# Fitting a nanobody to a strand edge of yeast TFIID subunit 14

An exposed strand edge offers backbone hydrogen bonds, but water makes those too, so a binder must also suit the surrounding side chains. On this site of transcription initiation factor TFIID subunit 14 from Saccharomyces cerevisiae, those side chains mix hydrocarbon surfaces with acidic groups. None of these binders has been made or tested; all structures and binding effects are computed.

Target sequence: SVKGSVDLEKLAFGLTKLNEDDLVGVVQMVTDNKTPEMNVTNNVEEGEFIIDLYSLPEGLLKSLWDYVKKNT

Starting nanobody: QVQLVESGGGLVQAGDSLRLSCAASGLTISTYGLGWFRQAPGREREFVASISWDGRTSYGTDSVKGRFAISRDNAKNTMYLQMNSLKPEDTAVYYCAAILRGYNTGIVVYWGQGTQVTVSS

In silico complex, binder last:
Amino acid sequence: SVKGSVDLEKLAFGLTKLNEDDLVGVVQMVTDNKTPEMNVTNNVEEGEFIIDLYSLPEGLLKSLWDYVKKNT
Amino acid sequence: QVQLVESGGGLVQAGDSLRLSCAASGLTISTYGLGWFRQAPGREREFVASISWDGRTSYGTDSVKGRFAISRDNAKNTMYLQMNSLKPEDTAVYYCAAILRGYNTGIVVYWGQGTQVTVSS
């Protein structure tokens, strides 16, 4: 489960460990870099933000991994 | 190696029911959230339903809520989507997904390959 230089399984696990304040940063980062190919669901009515890591460009994945390492 | 394999799709008439299954191997589903997504030609992949490890459910739209029911059978390592009162607009490839959950966040870590559902009028 690697895309580019990023282990997606480790990234996913790290993302789930972030506290609420740090998760806001993830949402902002993904939203700011949204492209049509990205599969991201913001289900505000149910309070869910669902990210398909495989659909994210490699640069964004690297940025998310760096963010996870910094904040976990 | 993790695999999620969907089954139960097919061609049906409007008003019919279908039950989709998602069988997992290489993964024990009991600690994951699970979800169904769908993608119609020319459209982006759309969230349909999810179920947490402890059975809490969530649905993407009001149209789906009340017609579709997601469930899990941890003993069989399988998830289901019961689809009732099917409409032509439900026509899509349906994908199952394994989801790691954090606070207000779900991360899809594995996808199935999809099963086609076609609803004719």

Numbering is sequential along each chain, not by an antibody scheme, and residues are the binder's unless labelled as target. At the start, CDR3 residues N104, G106 and V108 pair with the backbone of target F49 and I51. Each design is compared with the baseline, the best design so far.

## 1. T105F and V108Y

T105 rests against target L23, and V108 pairs with the backbone of target I51. The double variant is a drop, predicted to bind worse. It has no reliable pose; two added rings may crowd the strand, but neither can be blamed alone.

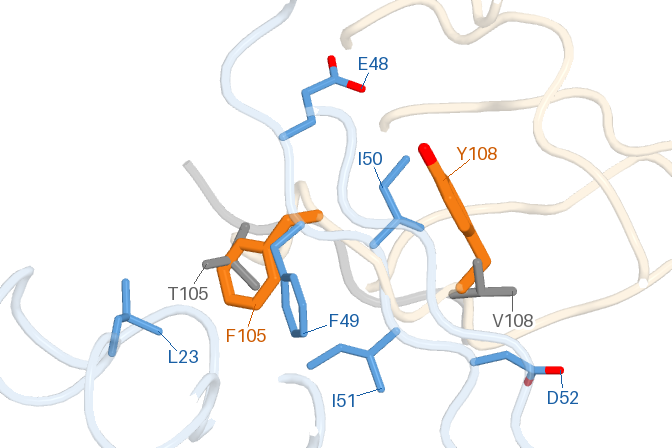
T105F and V108Y overlaid on the earlier pose near target L23 and E48 to D52, with old side chains gray, new ones orange and target residues blue. In every panel, a dashed line is a polar contact in that particular model; the text goes by what most predictions agree on, which may be fewer bonds.

## 2. G106K

G106 hydrogen-bonds to the backbone of target F49 and I51. Once G106K is introduced, the predicted interaction weakens. The complex is too uncertain to show why, but a positive charge apparently does not suffice at this acidic site.

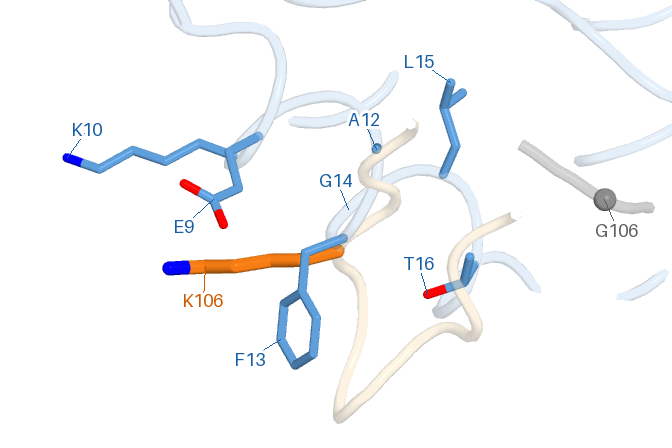
G106K overlaid on the earlier pose, with target residues including E9, F13 and T16.

## 3. Y32N and G106L

Y32 in CDR1 has no stable target contact, and G106 offers only backbone bonds. Together, Y32N and G106L are a large gain for predicted binding and enter the baseline.

N32 makes no lasting contact, while L106 keeps the pairing and lies against target E48 and I50. Framework F37 now meets target I50, Y59 bonds to target N43, and L100 reaches target T16; F47 loses target T41, and I107 loses target I51. Leucine plausibly shields the paired strands from water, though this design does not separate the mutations.

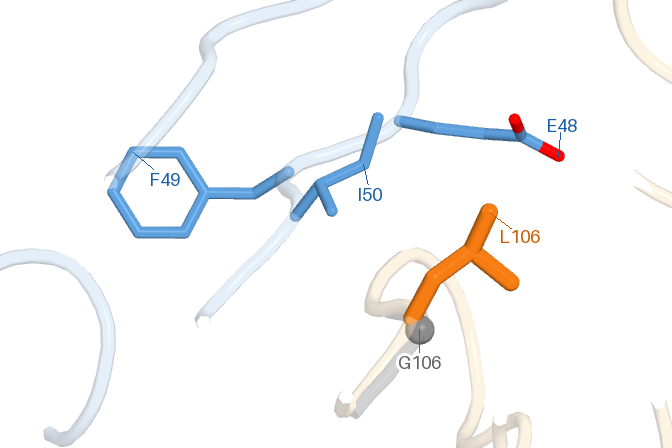
G106L beside target E48, F49 and I50.

## 4. Y59T

Y59 in CDR2 makes a backbone hydrogen bond to target N43. The Y59T variant is rejected, with far worse predicted binding. No dependable pose emerges, and a backbone contact does not explain why the side chain matters.

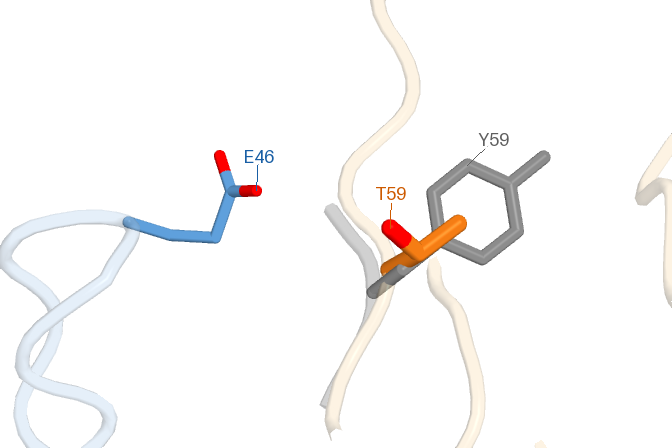
Y59T with target E46.

## 5. V108L and Y110Q

V108 pairs with target I51 and touches target D52; Y110 leans on and hydrogen-bonds to target E9. With both mutations, the modelled interaction weakens sharply. The pose is unresolved, so crowding at 108 and loss of the ring at 110 both remain possible causes.

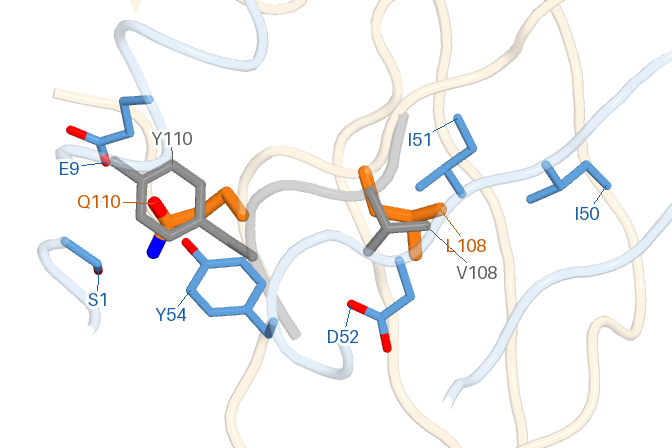
V108L and Y110Q near target E9, I50, I51, D52 and Y54.

## 6. L106G

L106 covers target E48 and I50 while pairing with the strand. L106G is a large loss for predicted binding, and leaves no well-defined pose. Because N32 is still present, this reversion points to leucine as the source of the gain in design 3.

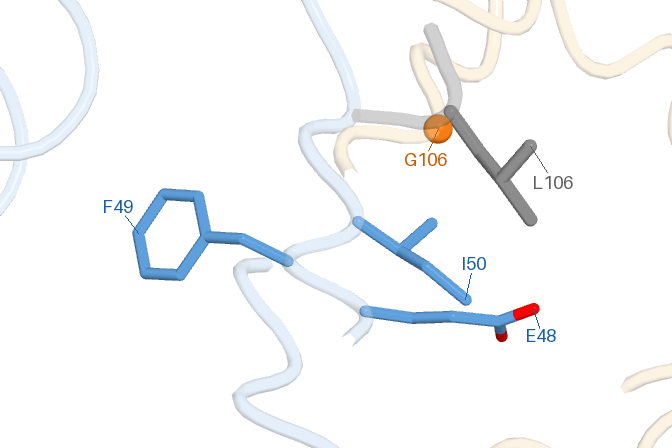
L106G beside target E48, F49 and I50.

## 7. V108Y

V108 sits against target D52, its backbone bonded to target I51. The V108Y variant is a drop, expected to bind worse. The nanobody adopts a different pose, with Y108 on target E48 and I50, suggesting that the ring does not fit the original arrangement.

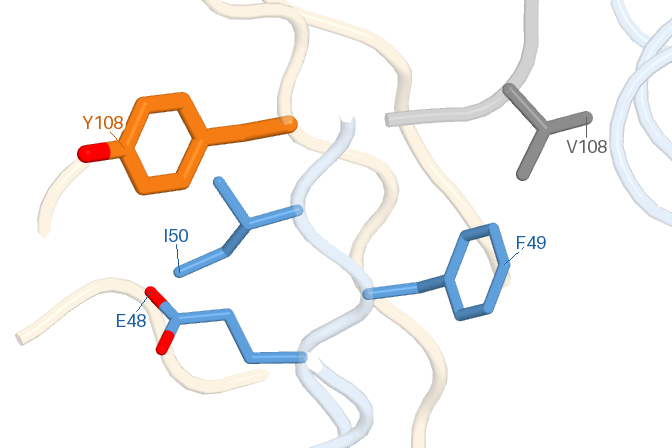
V108Y near target E48, F49 and I50, with the old binder overlaid on the new pose.

## 8. S58G and L106R

S58 in CDR2 hydrogen-bonds to target E48, and L106 contacts target E48 and I50. Once both are replaced, the predicted interaction weakens greatly. The binder cannot be placed reliably; losing either the serine hydroxyl or the leucine's compact nonpolar surface could be responsible.

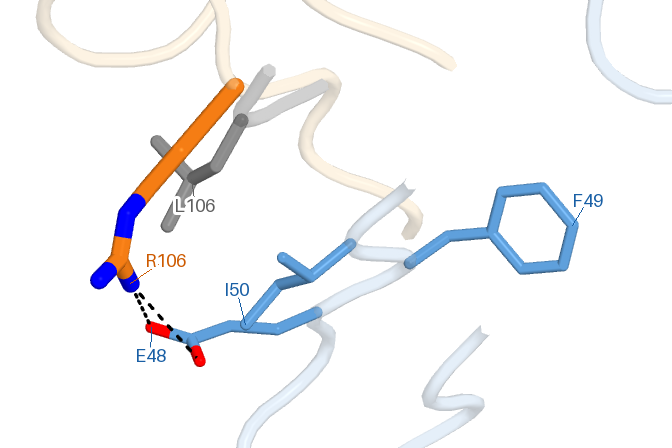
L106R beside target E48, F49 and I50.

## 9. G102A

G102 in CDR3 only grazes target T16 and L23. G102A is a large gain for predicted binding and joins the baseline.

A102 lightly touches those residues and target L15. Nearby, Y103 gains contact with target N19 and L23, and T105 with target L23. Since alanine itself adds little surface, it may work by restricting a flexible backbone and settling its neighbours against the target.

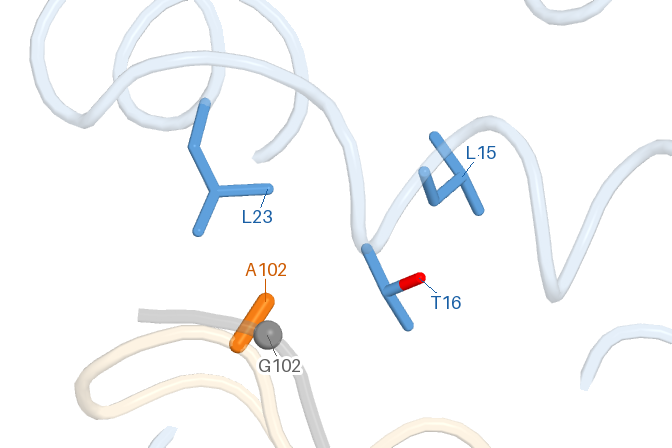
G102A with target L15, T16 and L23.

## 10. T105V

T105 lies against target L23 and I51. The T105V variant is a keeper, predicted to bind better, and becomes the baseline. V105 retains only the contact with target I51. The likely benefit is chemical: a methyl replaces a hydroxyl in nonpolar surroundings, with little change in size.

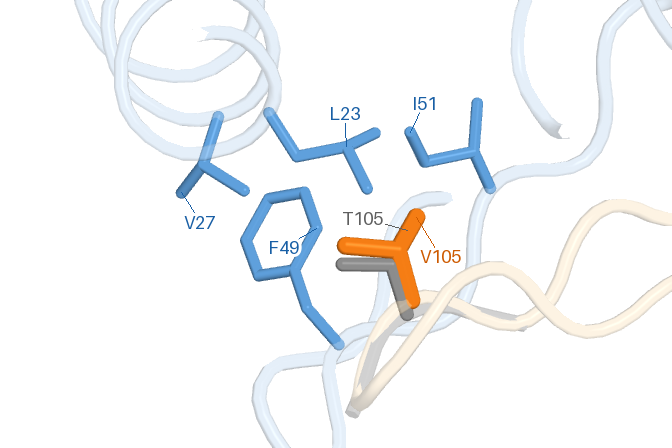
T105V among target L23, V27, F49 and I51.

## 11. T28D

T28 in CDR1 has no consistent contact with the target. Once T28D is introduced, the predicted interaction persists essentially unaltered, and the baseline stands. D28 also finds no partner, so its charge is probably too distant to matter.

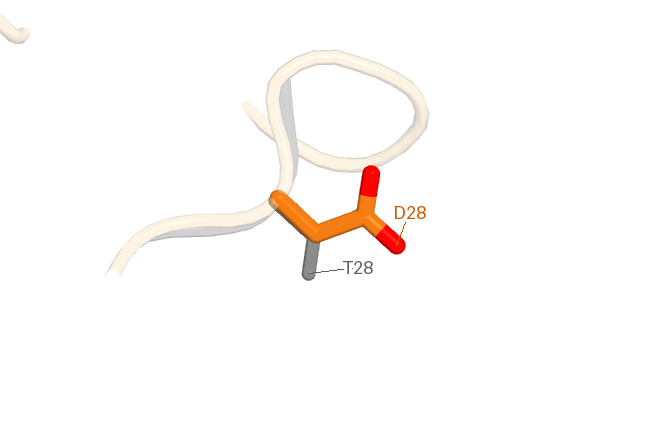
T28D, with no target residue close enough to draw.

## 12. D54S

D54 in CDR2 likewise lacks a regular target partner. D54S is about binding-neutral in the prediction and is not carried forward. S54 stays off the interface, where removing an acid seems to relieve no important repulsion.

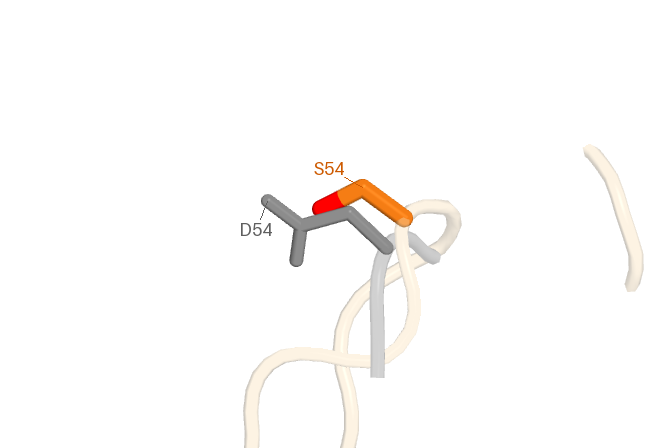
D54S, with no target residue within drawing range.

## 13. L106F and Y110H

L106 rests on target E48 and I50, and Y110 on target E9. This variant is discarded, with far worse computed binding.

F106 keeps leucine's contacts, but H110 leaves target E9 and only brushes target Y54. R101 loses its salt bridge to target E48, and S58 its contact with target E46. Either the bulk at 106 or the smaller ring at 110 could account for the loss.

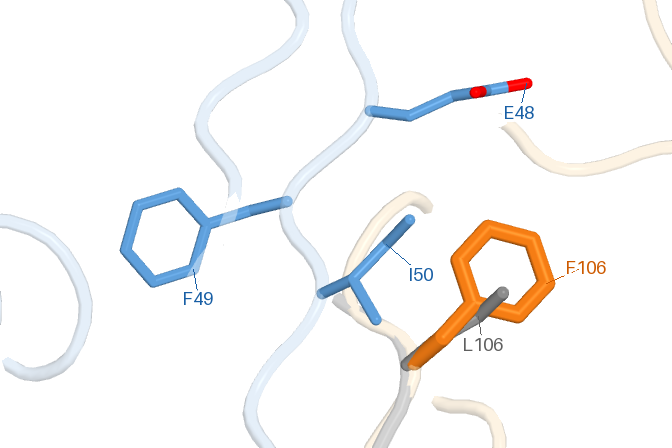
L106F beside target E48, F49 and I50.

## 14. Y103Q

Y103 in CDR3 spreads over target N19, E20 and L23. With Y103Q, the modelled interaction stays about as strong, and the baseline keeps tyrosine. Q103 still touches target E20 and L23 and hydrogen-bonds to the backbone of target L18. V105 gains target L23 while V109 loses target A12, so the changes may cancel.

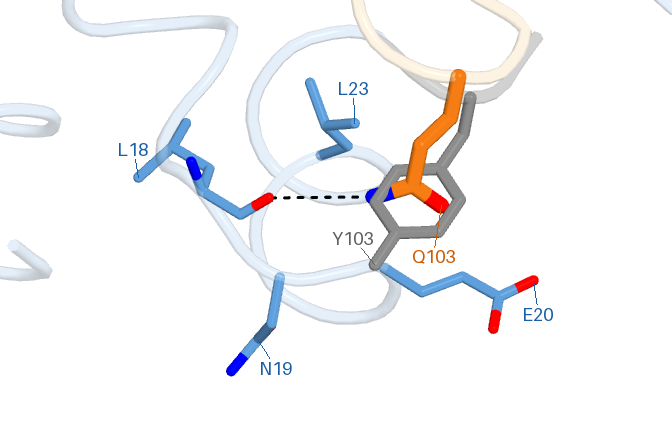
Y103Q with target L18, N19, E20 and L23.

## 15. A102E and N104H

A102 contacts target T16 and L23, while N104 bonds to the backbone of target G47 and F49. The pair is a loss for predicted binding. E102 keeps alanine's contacts and V105 gains target L23, but H104 retains only the pairing with target F49. The missing bond, or a carboxylate beside a leucine, may be the cost.

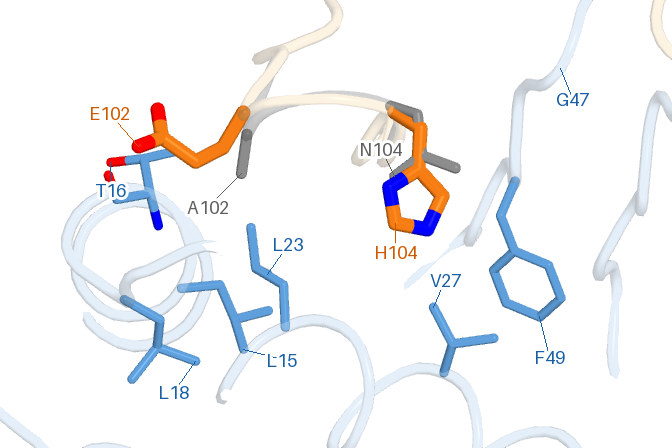
A102E and N104H near target T16, L23, G47 and F49.

## 16. N32Y and W53T

Neither N32 in CDR1 nor W53 in CDR2 holds a target contact. The double variant is a keeper, predicted to bind better, and both mutations enter the baseline. The restored Y32 just skims target F13, and T53 makes no stable contact. These contacts do not explain the gain or assign it to either mutation.

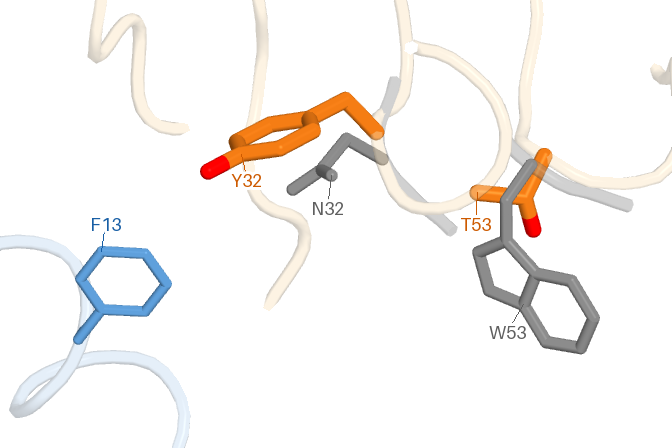
N32Y and W53T with target F13.

## 17. L106Y

L106 sits over target E48 and I50. Once L106Y is introduced, the predicted interaction weakens greatly.

Y106 preserves the local contacts, and new hydrogen bonds join Y32 to target E9 and V108 to target L53. However, F47 loses target I50, and both S58 and R101 lose their bonds to target E48. The larger ring probably displaces the neighbours that share this patch.

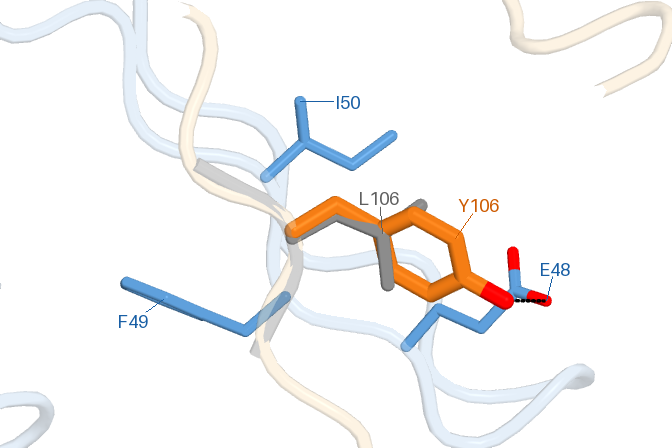
L106Y beside target E48, F49 and I50.

## 18. V105I and L106R

V105 touches target I51, and L106 target E48 and I50. Together the mutations are a large loss for predicted binding.

I105 additionally reaches target L23 and V27, R106 adds a salt bridge to target E48, and Y32 bonds to target E9. S58 loses its bond to target E48. Arginine is suspect, since it may compete with S58 and is costly to strip of water, but it is never tried alone.

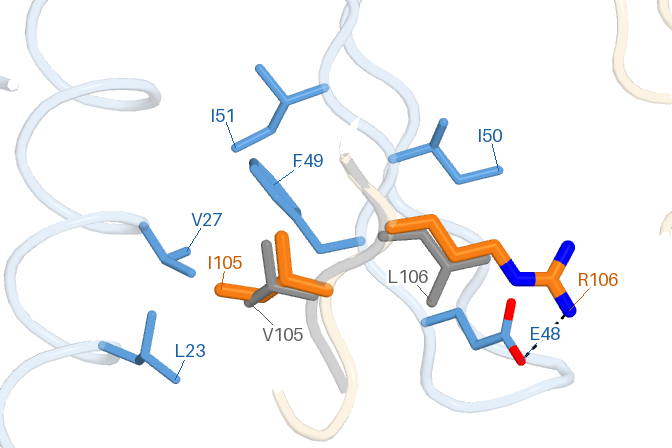
V105I and L106R near target L23, V27 and E48 to I51.

## 19. V108L

V108 pairs with the backbone of target I51. The V108L variant is a drop, predicted to bind worse. L108 keeps the pairing and touches target I50, I51 and D52, but F37 loses target I50. As with tyrosine, extra bulk here seems to disturb an existing fit.

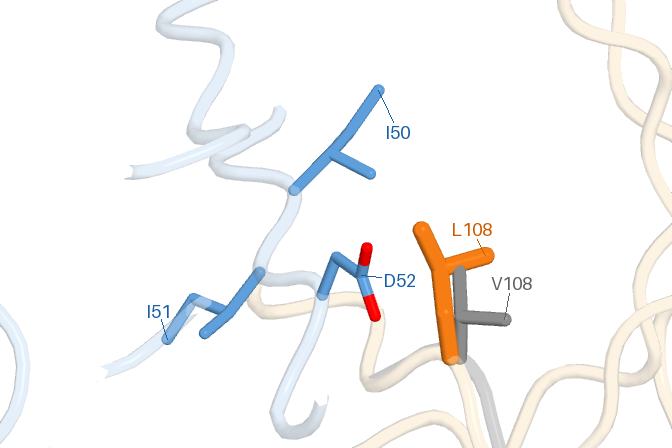
V108L with target I50, I51 and D52.

## What the predictions favor

The best binder is design 16, which differs from the start by W53T, G102A, T105V and G106L. It is predicted to bind far better than the starting nanobody, with a confidently modelled interface.

Final nanobody: QVQLVESGGGLVQAGDSLRLSCAASGLTISTYGLGWFRQAPGREREFVASISTDGRTSYGTDSVKGRFAISRDNAKNTMYLQMNSLKPEDTAVYYCAAILRAYNVLIVVYWGQGTQVTVSS

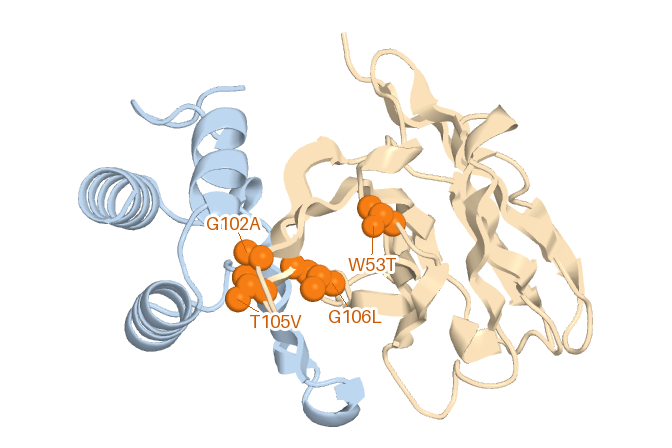
The final complex, with the target pale blue, the binder pale orange and side chains that differ from the start as orange spheres.

The predictions favor a CDR3 that pairs with target F49 and I51 through positions 104, 106 and 108. Along this loop they prefer compact nonpolar side chains: alanine at 102, valine at 105 and 108, and leucine at 106 over target E48 and I50. Asparagine at 104 adds a bond to target G47, while 103 accepts tyrosine or glutamine.

Around that core, nonpolar L100 and I107 cover the helix around target A12, and F37 and F47 meet target I50. S58 and R101 hold target E48, while Y110 and W111 hydrogen-bond to target E9 and D52, respectively.

The predictions argue against glycine, positive charge or aromatic rings at 106, larger residues at 108, and threonine in place of Y59, though arginine and phenylalanine at 106 appear only in double mutants. Added contacts tend not to pay when they cost the binder its existing hold on target E48 and I50.